Designing a minibinder against the sugar phosphatase YidA

The binder covers a patch of the bacterial sugar phosphatase YidA where a helix runs out into proline-rich loops and a short strand. Leucine, valine and proline side chains offer nonpolar surface there, with polar and charged residues alongside. The binder has 68 residues and starts out meeting this patch with its first helix and a phenylalanine-rich N-terminal loop.

Target sequence: MLMVKLVAVDIDGTLLTSARVISPATRAAIRDVLDRGVRVVLVTGRSFPHARPFAEELGLTTPLILHNGALMKDVAGRIFAAYRLPSETTRELIRRARAHRMGLVCFDDRDGEDHAVIEPIAPENEQLLRYVSQWRHPPEVVPDLLRYADHAVLALTTVDRWARARRFAEVIGEEFRGRVRVWRTEYPQRDMALLDFVSPECSKARALDHLARRWGIAPSEIMVVGDNRNDAEMFAYAGLGVVMGNAEEELKALGDYVTGTNDEDGLAQALRRFVLGEAPA

Starting binder sequence: MYFDFDFDFFEFFDDEEFLKLFNAFLWGMYEIRSNPGLSDEEKEEALDELYDQFFKLLLEFRKSKKSN

In silico complex, binder last:
Amino acid sequence: MLMVKLVAVDIDGTLLTSARVISPATRAAIRDVLDRGVRVVLVTGRSFPHARPFAEELGLTTPLILHNGALMKDVAGRIFAAYRLPSETTRELIRRARAHRMGLVCFDDRDGEDHAVIEPIAPENEQLLRYVSQWRHPPEVVPDLLRYADHAVLALTTVDRWARARRFAEVIGEEFRGRVRVWRTEYPQRDMALLDFVSPECSKARALDHLARRWGIAPSEIMVVGDNRNDAEMFAYAGLGVVMGNAEEELKALGDYVTGTNDEDGLAQALRRFVLGEAPA
Amino acid sequence: MYFDFDFDFFEFFDDEEFLKLFNAFLWGMYEIRSNPGLSDEEKEEALDELYDQFFKLLLEFRKSKKSN
Repeated sequence: MLMVKLVAVDIDGTLLTSARVISPATRAAIRDVLDRGVRVVLVTGRSFPHARPFAEELGLTTPLILHNGALMKDVAGRIFAAYRLPSETTRELIRRARAHRMGLVCFDDRDGEDHAVIEPIAPENEQLLRYVSQWRHPPEVVPDLLRYADHAVLALTTVDRWARARRFAEVIGEEFRGRVRVWRTEYPQRDMALLDFVSPECSKARALDHLARRWGIAPSEIMVVGDNRNDAEMFAYAGLGVVMGNAEEELKALGDYVTGTNDEDGLAQALRRFVLGEAPA
Repeated sequence: MYFDFDFDFFEFFDDEEFLKLFNAFLWGMYEIRSNPGLSDEEKEEALDELYDQFFKLLLEFRKSKKSN
């Protein structure tokens, strides 16, 4: 019989509604889960400054899994683990982005201080400008990312028109096979796609396994909830994989259960059904 | 130095005038940080002034959009 001791939850498209808030039903379900002594861990592509407020809102004390598994930090900002891109690989990526006239954000965390670093944004990189303009913490601007990247960094990100980003992802995927993992987040309706370049040594599932082993929790005692292709490894890893109703059909086939959408409180429904033992409404 | 903006000030995601204002702010940071004639302390002071000027312009921008 499945006994859930740990729930791993993605933020965007899972924890958050389309309005980018945590619904009252979801907040209440998470509180009831925590009151049962079940751990909840946020697992996200977001950086620490952009993920931390949700952990604080929910009163979570577990470490956050950030940058799709490249960084694990406690809520106080102390690093548990980091998987970095070597300086040489980072510089090669920067040169390729320049050759394709793509703008980059360099994500870094040095001694617990989060950094997002860019070069000035060229007129042709309007999607990158739109993306960074939404951040609570604006990026640092430097004259030359090649000079900045004299050390290993957490991740590089580009944002561009959907078709351009797809082509670039294919080029990098082939050229940097085994040295860089590429995560794609696509918004075709906005003609935009976001590419994250991280160490191939990290994943959401590996980071989750690291925490679970630390707490003596077996994969069979873990429920994961997500909505994106970067959650697929977690579905294979955990004893119970719950896919959000807003996920693509291909992903739904990889999970054990499909819950409601993020706007229908699908996470709350799954928590009440599988962790709290409540009958379906 | 650390700059923190309230998310309410970024509600104009698709507003071309706002994006021009924001991009000018980013270029201002570049110019200050690239200036070899400024000490680290002078750069920090200039960045603080830039932040204050941008925040003031952002509030005026938001007010003008609500009036229309």

All the structures and binding effects described here are computed, and none has been measured. Each candidate is made from the current lead, meaning the best design so far, and is compared with it.

1. F22K/S34F ranks far lower than the starting design, which remains the current lead. Both positions are in the binder's first helix. Phe22 sits against target Leu129, Val132 and Ser133, whereas Ser34 only grazes target Pro143. The mutant cannot be placed reliably on the target, so there are no new contacts to read. Putting a charged lysine into a largely nonpolar contact is the likelier cause, although the two mutations are not separated.

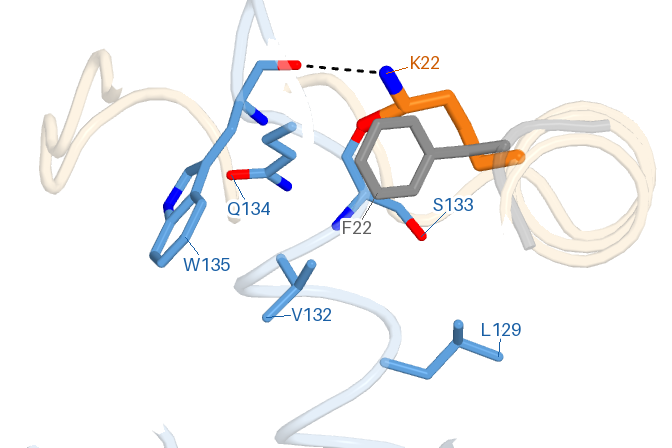
F22K is shown with the old side chain in gray, the new one in orange, and target residues including Leu129, Val132 and Ser133 in blue. Here and below, any dashes link polar atoms that lie close in one sampled model; the text counts only contacts that most of the models share.

2. With M29Q, predicted affinity rises, and this candidate becomes the current lead. Met29, in the binder's first helix, simply rests on target Val141. Glutamine keeps that contact and adds hydrogen bonds to the backbone of target Pro139 and Val141. It has about the same reach as methionine but ends in an amide, so the gain probably comes from pairing with exposed backbone groups while preserving the packing.

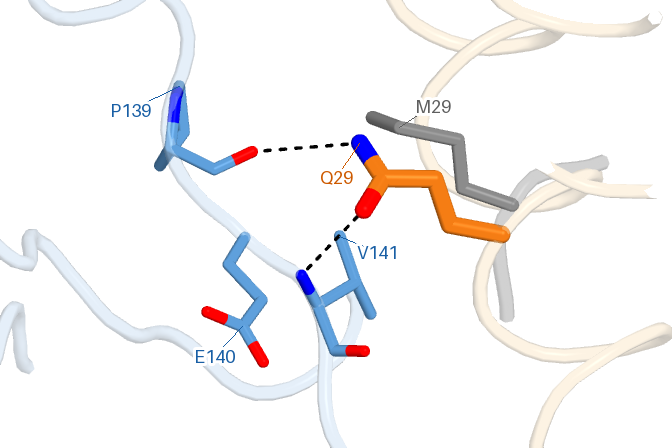
M29Q is shown beside target Pro139, Glu140 and Val141.

3. F9D/N23Y leaves computed binding about the same and is not carried forward. In the binder's loop, Phe9 lies against target Gln134, while its replacement, Asp9, forms a salt bridge with target Arg20. In the first helix, Tyr23 touches target Leu129 just as Asn23 does. The binder also shifts, bringing its Asp6 into a salt bridge with target Arg20 and its Phe7 against target Tyr187 and Met192. These new contacts bring no net benefit, and opposing effects of the two mutations cannot be excluded.

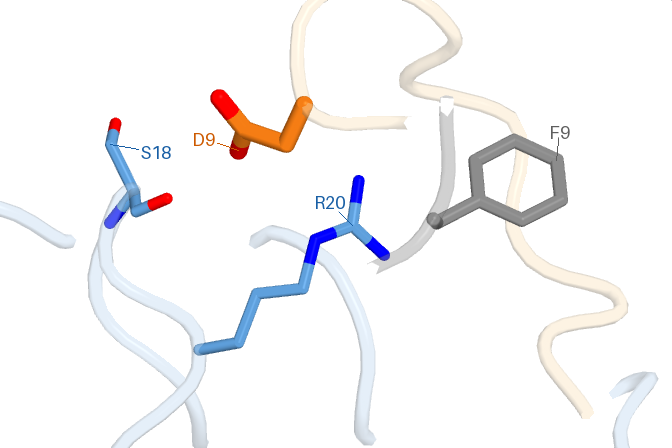
F9D is shown near target Ser18 and Arg20, with the old binder laid onto the new pose.

4. F9P/F13I is a better predicted binder, and both loop mutations join M29Q in the current lead. Binder Pro9 retains the contact with target Gln134 and also reaches Arg136. Ile13 touches only target Gln134, whereas Phe13 also contacts Met192 and Arg130, the latter with a backbone hydrogen bond. Elsewhere, binder Tyr2 settles against target Arg136, and the backbone of binder Phe3 hydrogen-bonds to that arginine. Binder Glu16 loses its salt bridge to target Arg130, and binder Phe22 loses touch with target Pro138. Proline restricts the backbone and may hold the loop in a shape that fits around Arg136, but this candidate cannot divide the credit.

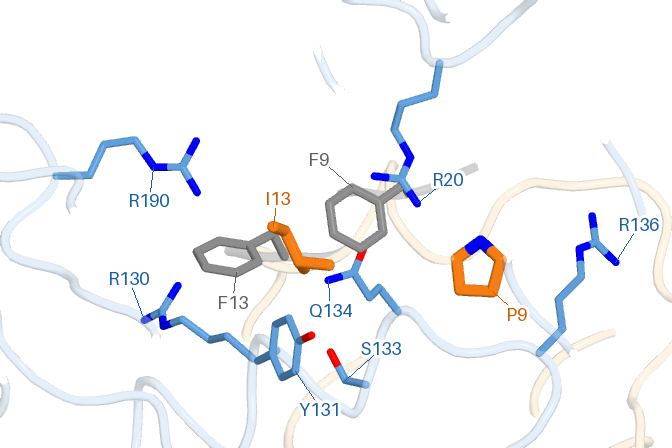
F9P and F13I are shown with target residues including Arg130, Gln134 and Arg136.

5. R33F sends computed binding sharply down and is dropped. In the current lead, Arg33 of the first helix donates a hydrogen bond to the backbone of target Val141 and lies against Pro143. No dependable bound arrangement emerges for the mutant. A phenyl ring could in principle pack against proline, but it cannot supply that hydrogen bond, which suggests that this site needs a long, flexible donor.

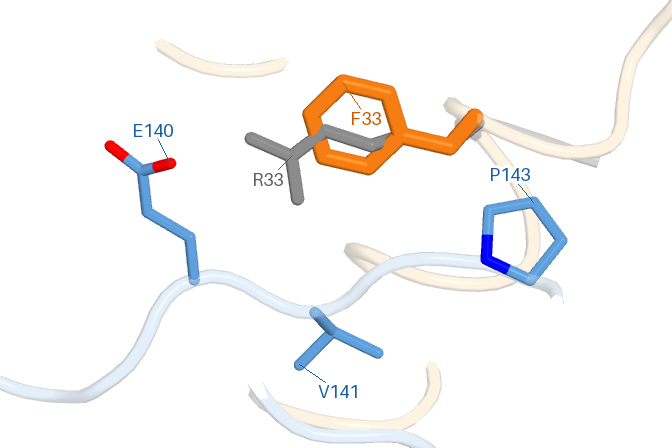
R33F is shown with target Glu140, Val141 and Pro143.

6. L19I/Y30R is a much poorer predicted binder, so the current lead stands. Near opposite ends of the binder's first helix, Leu19 contacts target Leu129 and Arg130, and Tyr30 contacts target Pro120 and Pro143. The mutant's position is too uncertain to assign contacts. Aromatic rings stack well on prolines, an interaction arginine may fail to replace, while isoleucine branches closer to the backbone than leucine and suits a helix less well. Either mutation, or both, could be responsible.

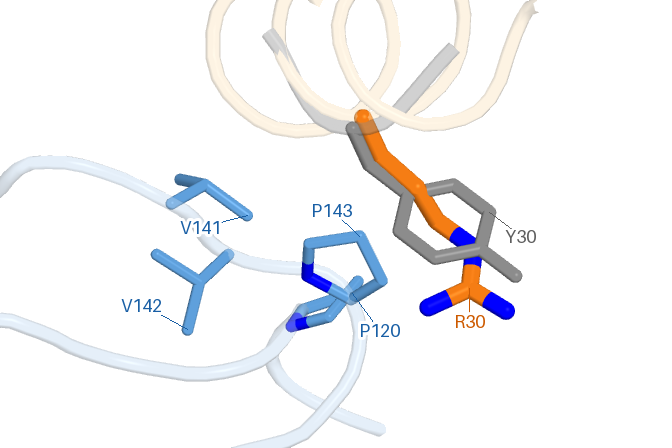
Y30R is shown near target Pro120 and Pro143, with the variant laid onto the earlier design's pose.

7. F7R ranks lower and is not kept. Phe7 in the binder's loop hydrogen-bonds through its backbone to target Arg136, whereas Arg7 makes no lasting contact. Binder Tyr2 also leaves Arg136, binder Phe3 loses part of its hydrogen bonding to it, and binder Pro9 comes off target Gln134. Since the original contact uses the backbone, the side chain probably acts indirectly, by altering the loop's shape or bringing positive charge near a target arginine.

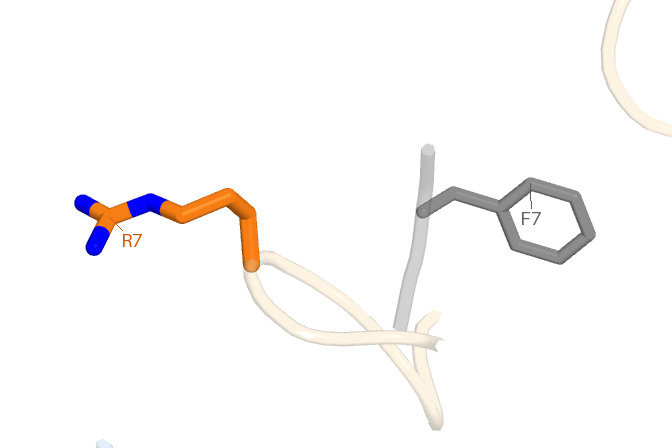
F7R is shown with the old binder laid onto the new pose and no target residue close enough to draw.

8. With Y2F, predicted affinity falls, and the current lead keeps its tyrosine. Tyr2, at the start of the binder's loop, leans on target Arg136, while Phe2 lies against target Pro138 instead. The only chemical difference is a hydroxyl group. No hydrogen bond to the target is seen for it, but the more polar ring may be better suited to sitting beside the arginine.

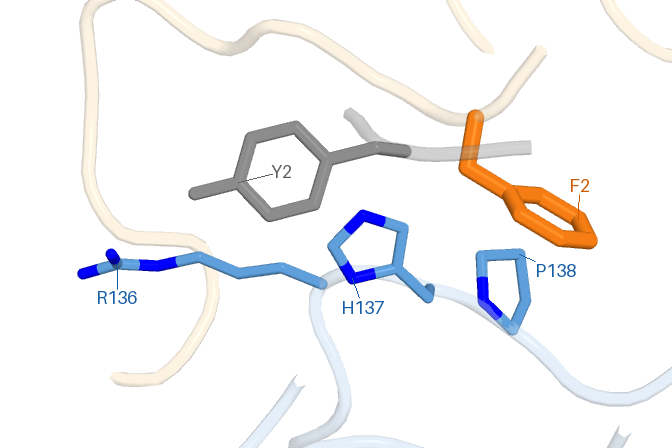
Y2F is shown with target Arg136, His137 and Pro138.

9. P9V gives a poorer predicted binder and is set aside. Binder Pro9 nestles against target Gln134 and Arg136, but valine merely brushes Ser133. Binder Tyr2, Phe3 and Phe7 all give up interactions with target Arg136, and the return of binder Phe22 to target Pro138 does not compensate. This single mutation supports the idea that proline organizes the surrounding loop in a way that a similarly sized nonpolar residue cannot.

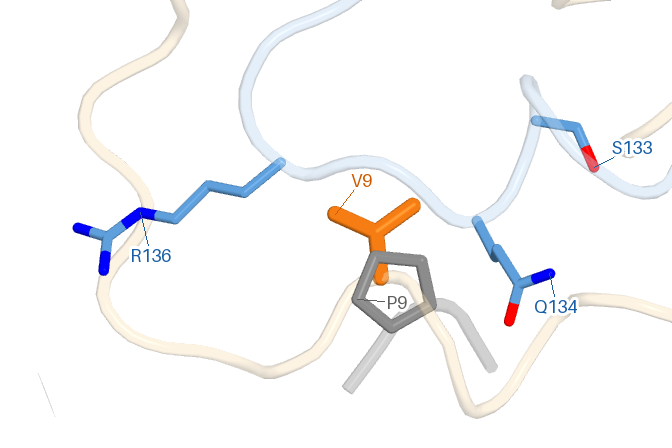
P9V is shown with target Ser133, Gln134 and Arg136.

10. Computed binding goes down with D8Y, leaving the current lead in place. Asp8 in the binder's loop forms a salt bridge with target Arg20, while tyrosine makes only glancing contact with target Arg20, Gln134, Trp135 and Arg136. The binder moves, losing its Tyr2 packing and Phe3 hydrogen bonds at Arg136. The charge pair plausibly tethers the loop, a job that added bulk does not do.

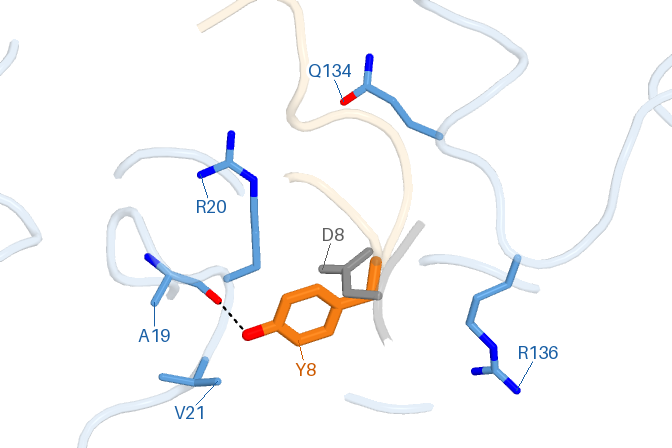
D8Y is shown with target residues including Arg20, Gln134 and Arg136.

11. F3Y/F18N ranks far lower, and neither mutation is kept. Binder Phe3 hydrogen-bonds through its backbone to target Arg136 and rests on Pro138, while Phe18 in the first helix covers target Ser133. Neither replacement holds a stable contact. The binder shifts, its Phe7 and Pro9 lose their hold around target Arg136, and its Glu16 regains the salt bridge to target Arg130. The extra hydroxyl at position 3 or the missing ring at position 18 could each have unseated the loop.

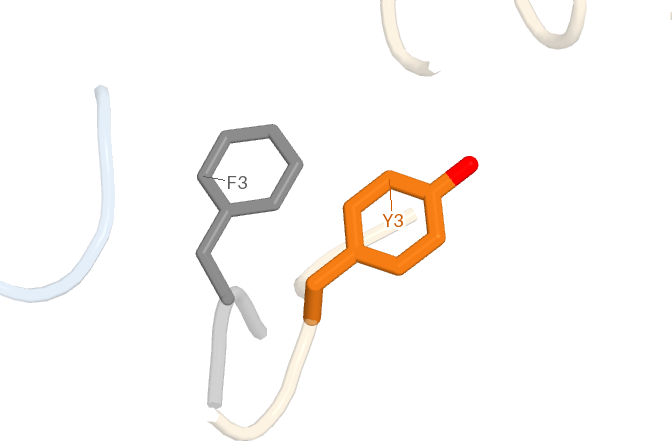
F3Y is shown with the old binder laid onto the new pose and no target residue within drawing range.

12. F18Y ranks higher and becomes the current lead. Binder Tyr18 covers target Ser133 as phenylalanine does, and adds a hydrogen bond to that residue's backbone. Binder Tyr2 also gains contact with target Pro53, and binder Phe22 with target Pro138. As with M29Q, the likely benefit is a polar group that reaches the target's backbone from a side chain that already fits.

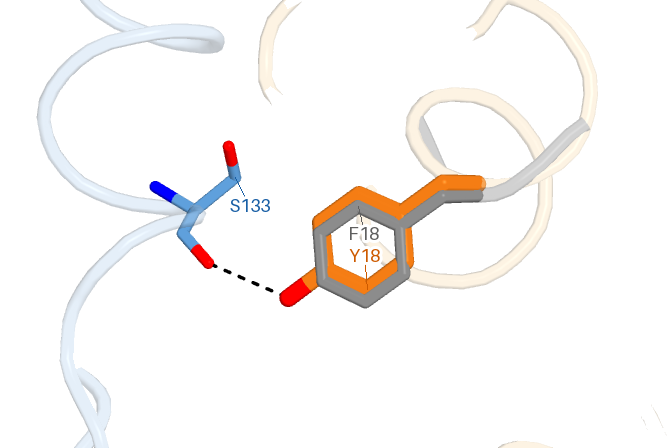
F18Y is shown beside target Ser133.

13. Predicted affinity falls steeply with N23S, which is discarded. Asn23 and Ser23, in the binder's first helix, both touch target Leu129, so the local contacts do not explain the size of the drop. Farther off, binder Tyr2 leaves target Pro53, binder Asp14 loses its salt bridge to target Arg190, and binder Gln29 leaves target Glu140. Meanwhile, binder Glu16 pairs with target Arg130 and binder Arg33 meets target Pro143. The shorter side chain may subtly change how the helix is supported.

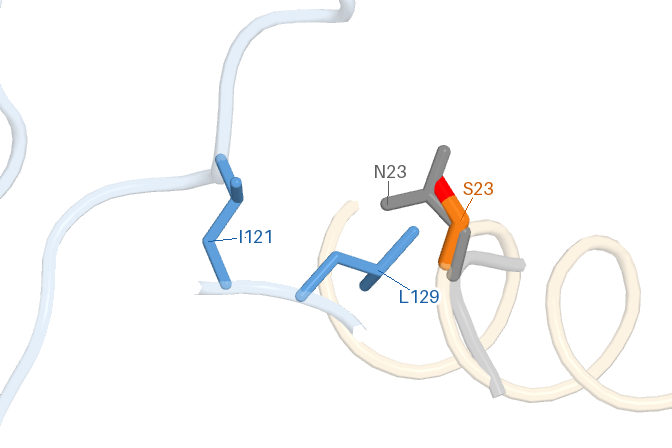
N23S is shown with target Ile121 and Leu129.

14. F10Y ranks about level with the current lead and is not adopted. Either ring at this binder loop position lies against target Arg20 and Gln134. A salt bridge appears between binder Arg33 and target Glu140, without a clear benefit. Unlike the hydroxyl of binder Tyr18, this one finds no hydrogen-bond partner on the target, which may be why the same substitution adds nothing here.

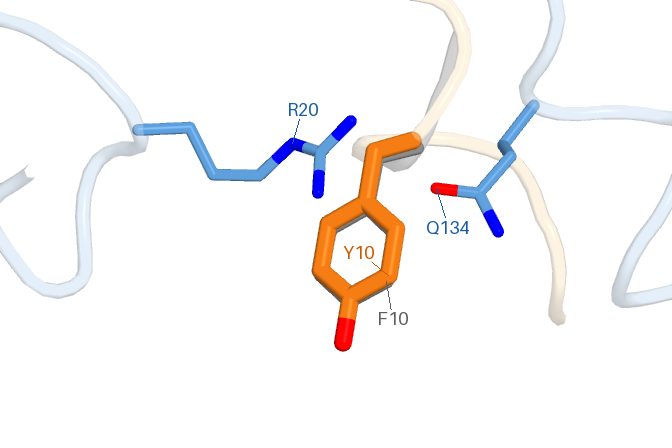
F10Y is shown with target Arg20 and Gln134.

15. With F54H, computed binding is essentially unchanged, and the current lead stays. Position 54 lies in the binder's second helix, where neither side chain has a persistent contact with the target. The backbone hydrogen bond between binder Ile13 and target Arg130 disappears, apparently at little cost.

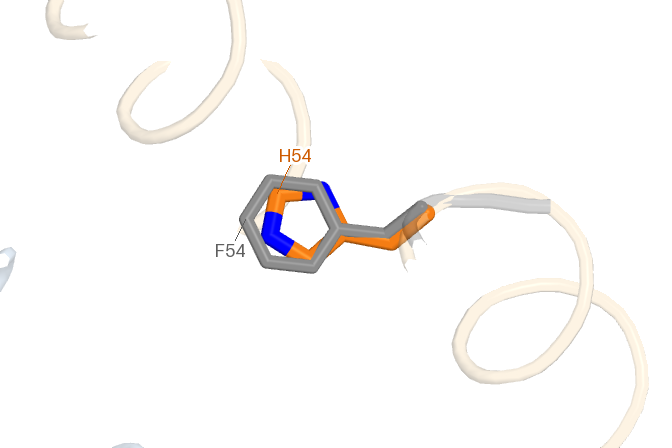
F54H is shown with no target residue near enough to draw.

16. K56E leaves predicted affinity about where it is and is not carried forward. Neither lysine nor glutamate at this position in the binder's second helix engages the target, which probably explains why even a charge reversal makes so little difference.

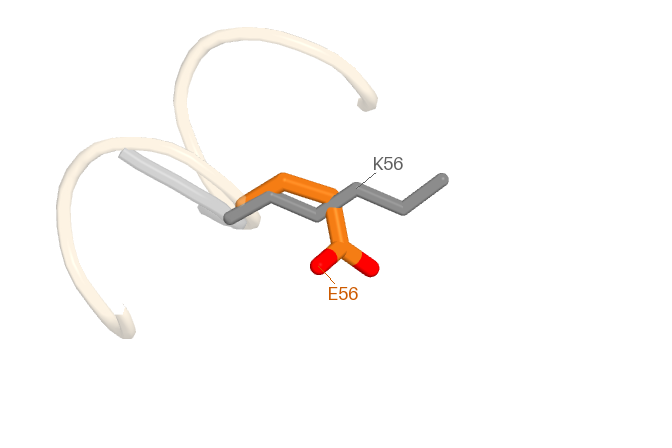
K56E is shown with no target residue within drawing range.

The best design overall is candidate 12, which carries F9P/F13I/F18Y/M29Q. It ranks far higher than the starting binder, and its interface is predicted with confidence.

Final binder sequence: MYFDFDFDPFEFIDDEEYLKLFNAFLWGQYEIRSNPGLSDEEKEEALDELYDQFFKLLLEFRKSKKSN

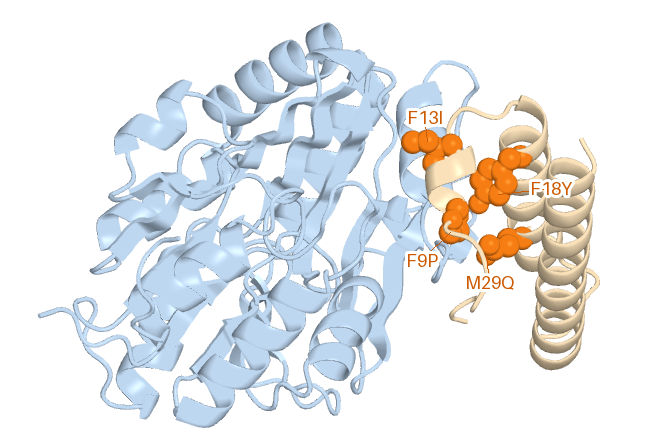
The whole final complex is shown with the target in pale blue, the binder in pale orange, and the side chains changed by F9P/F13I/F18Y/M29Q as orange spheres.

For this target, the predictions favor a binder helix with a nonpolar face and well-placed hydrogen-bonding side chains. Binder Leu19 and Phe22 cover the area around target Leu129, while binder Phe25, Leu26, Trp27 and Tyr30 cover the neighboring prolines and aliphatic residues. Binder Tyr18, Gln29 and Arg33 bond to the target's backbone at Ser133, Pro139 and Val141, and asparagine is strongly preferred to serine at binder position 23.

In the binder's loop, they favor proline at 9, carried together with isoleucine at 13, tyrosine at 2, and an acid at 8 facing target Arg20. The backbone at binder Phe3, Phe5 and Phe7 is best kept within bonding reach of target Arg136. Changes to avoid are those that pull this loop off Arg136, swap binder Asp8 or Arg33 for an aromatic ring or, on the less certain evidence of paired mutations, put positive charge in place of binder Phe22 or Tyr30. The mutations tried at binder positions 10, 54 and 56 are tolerated but offer no predicted gain.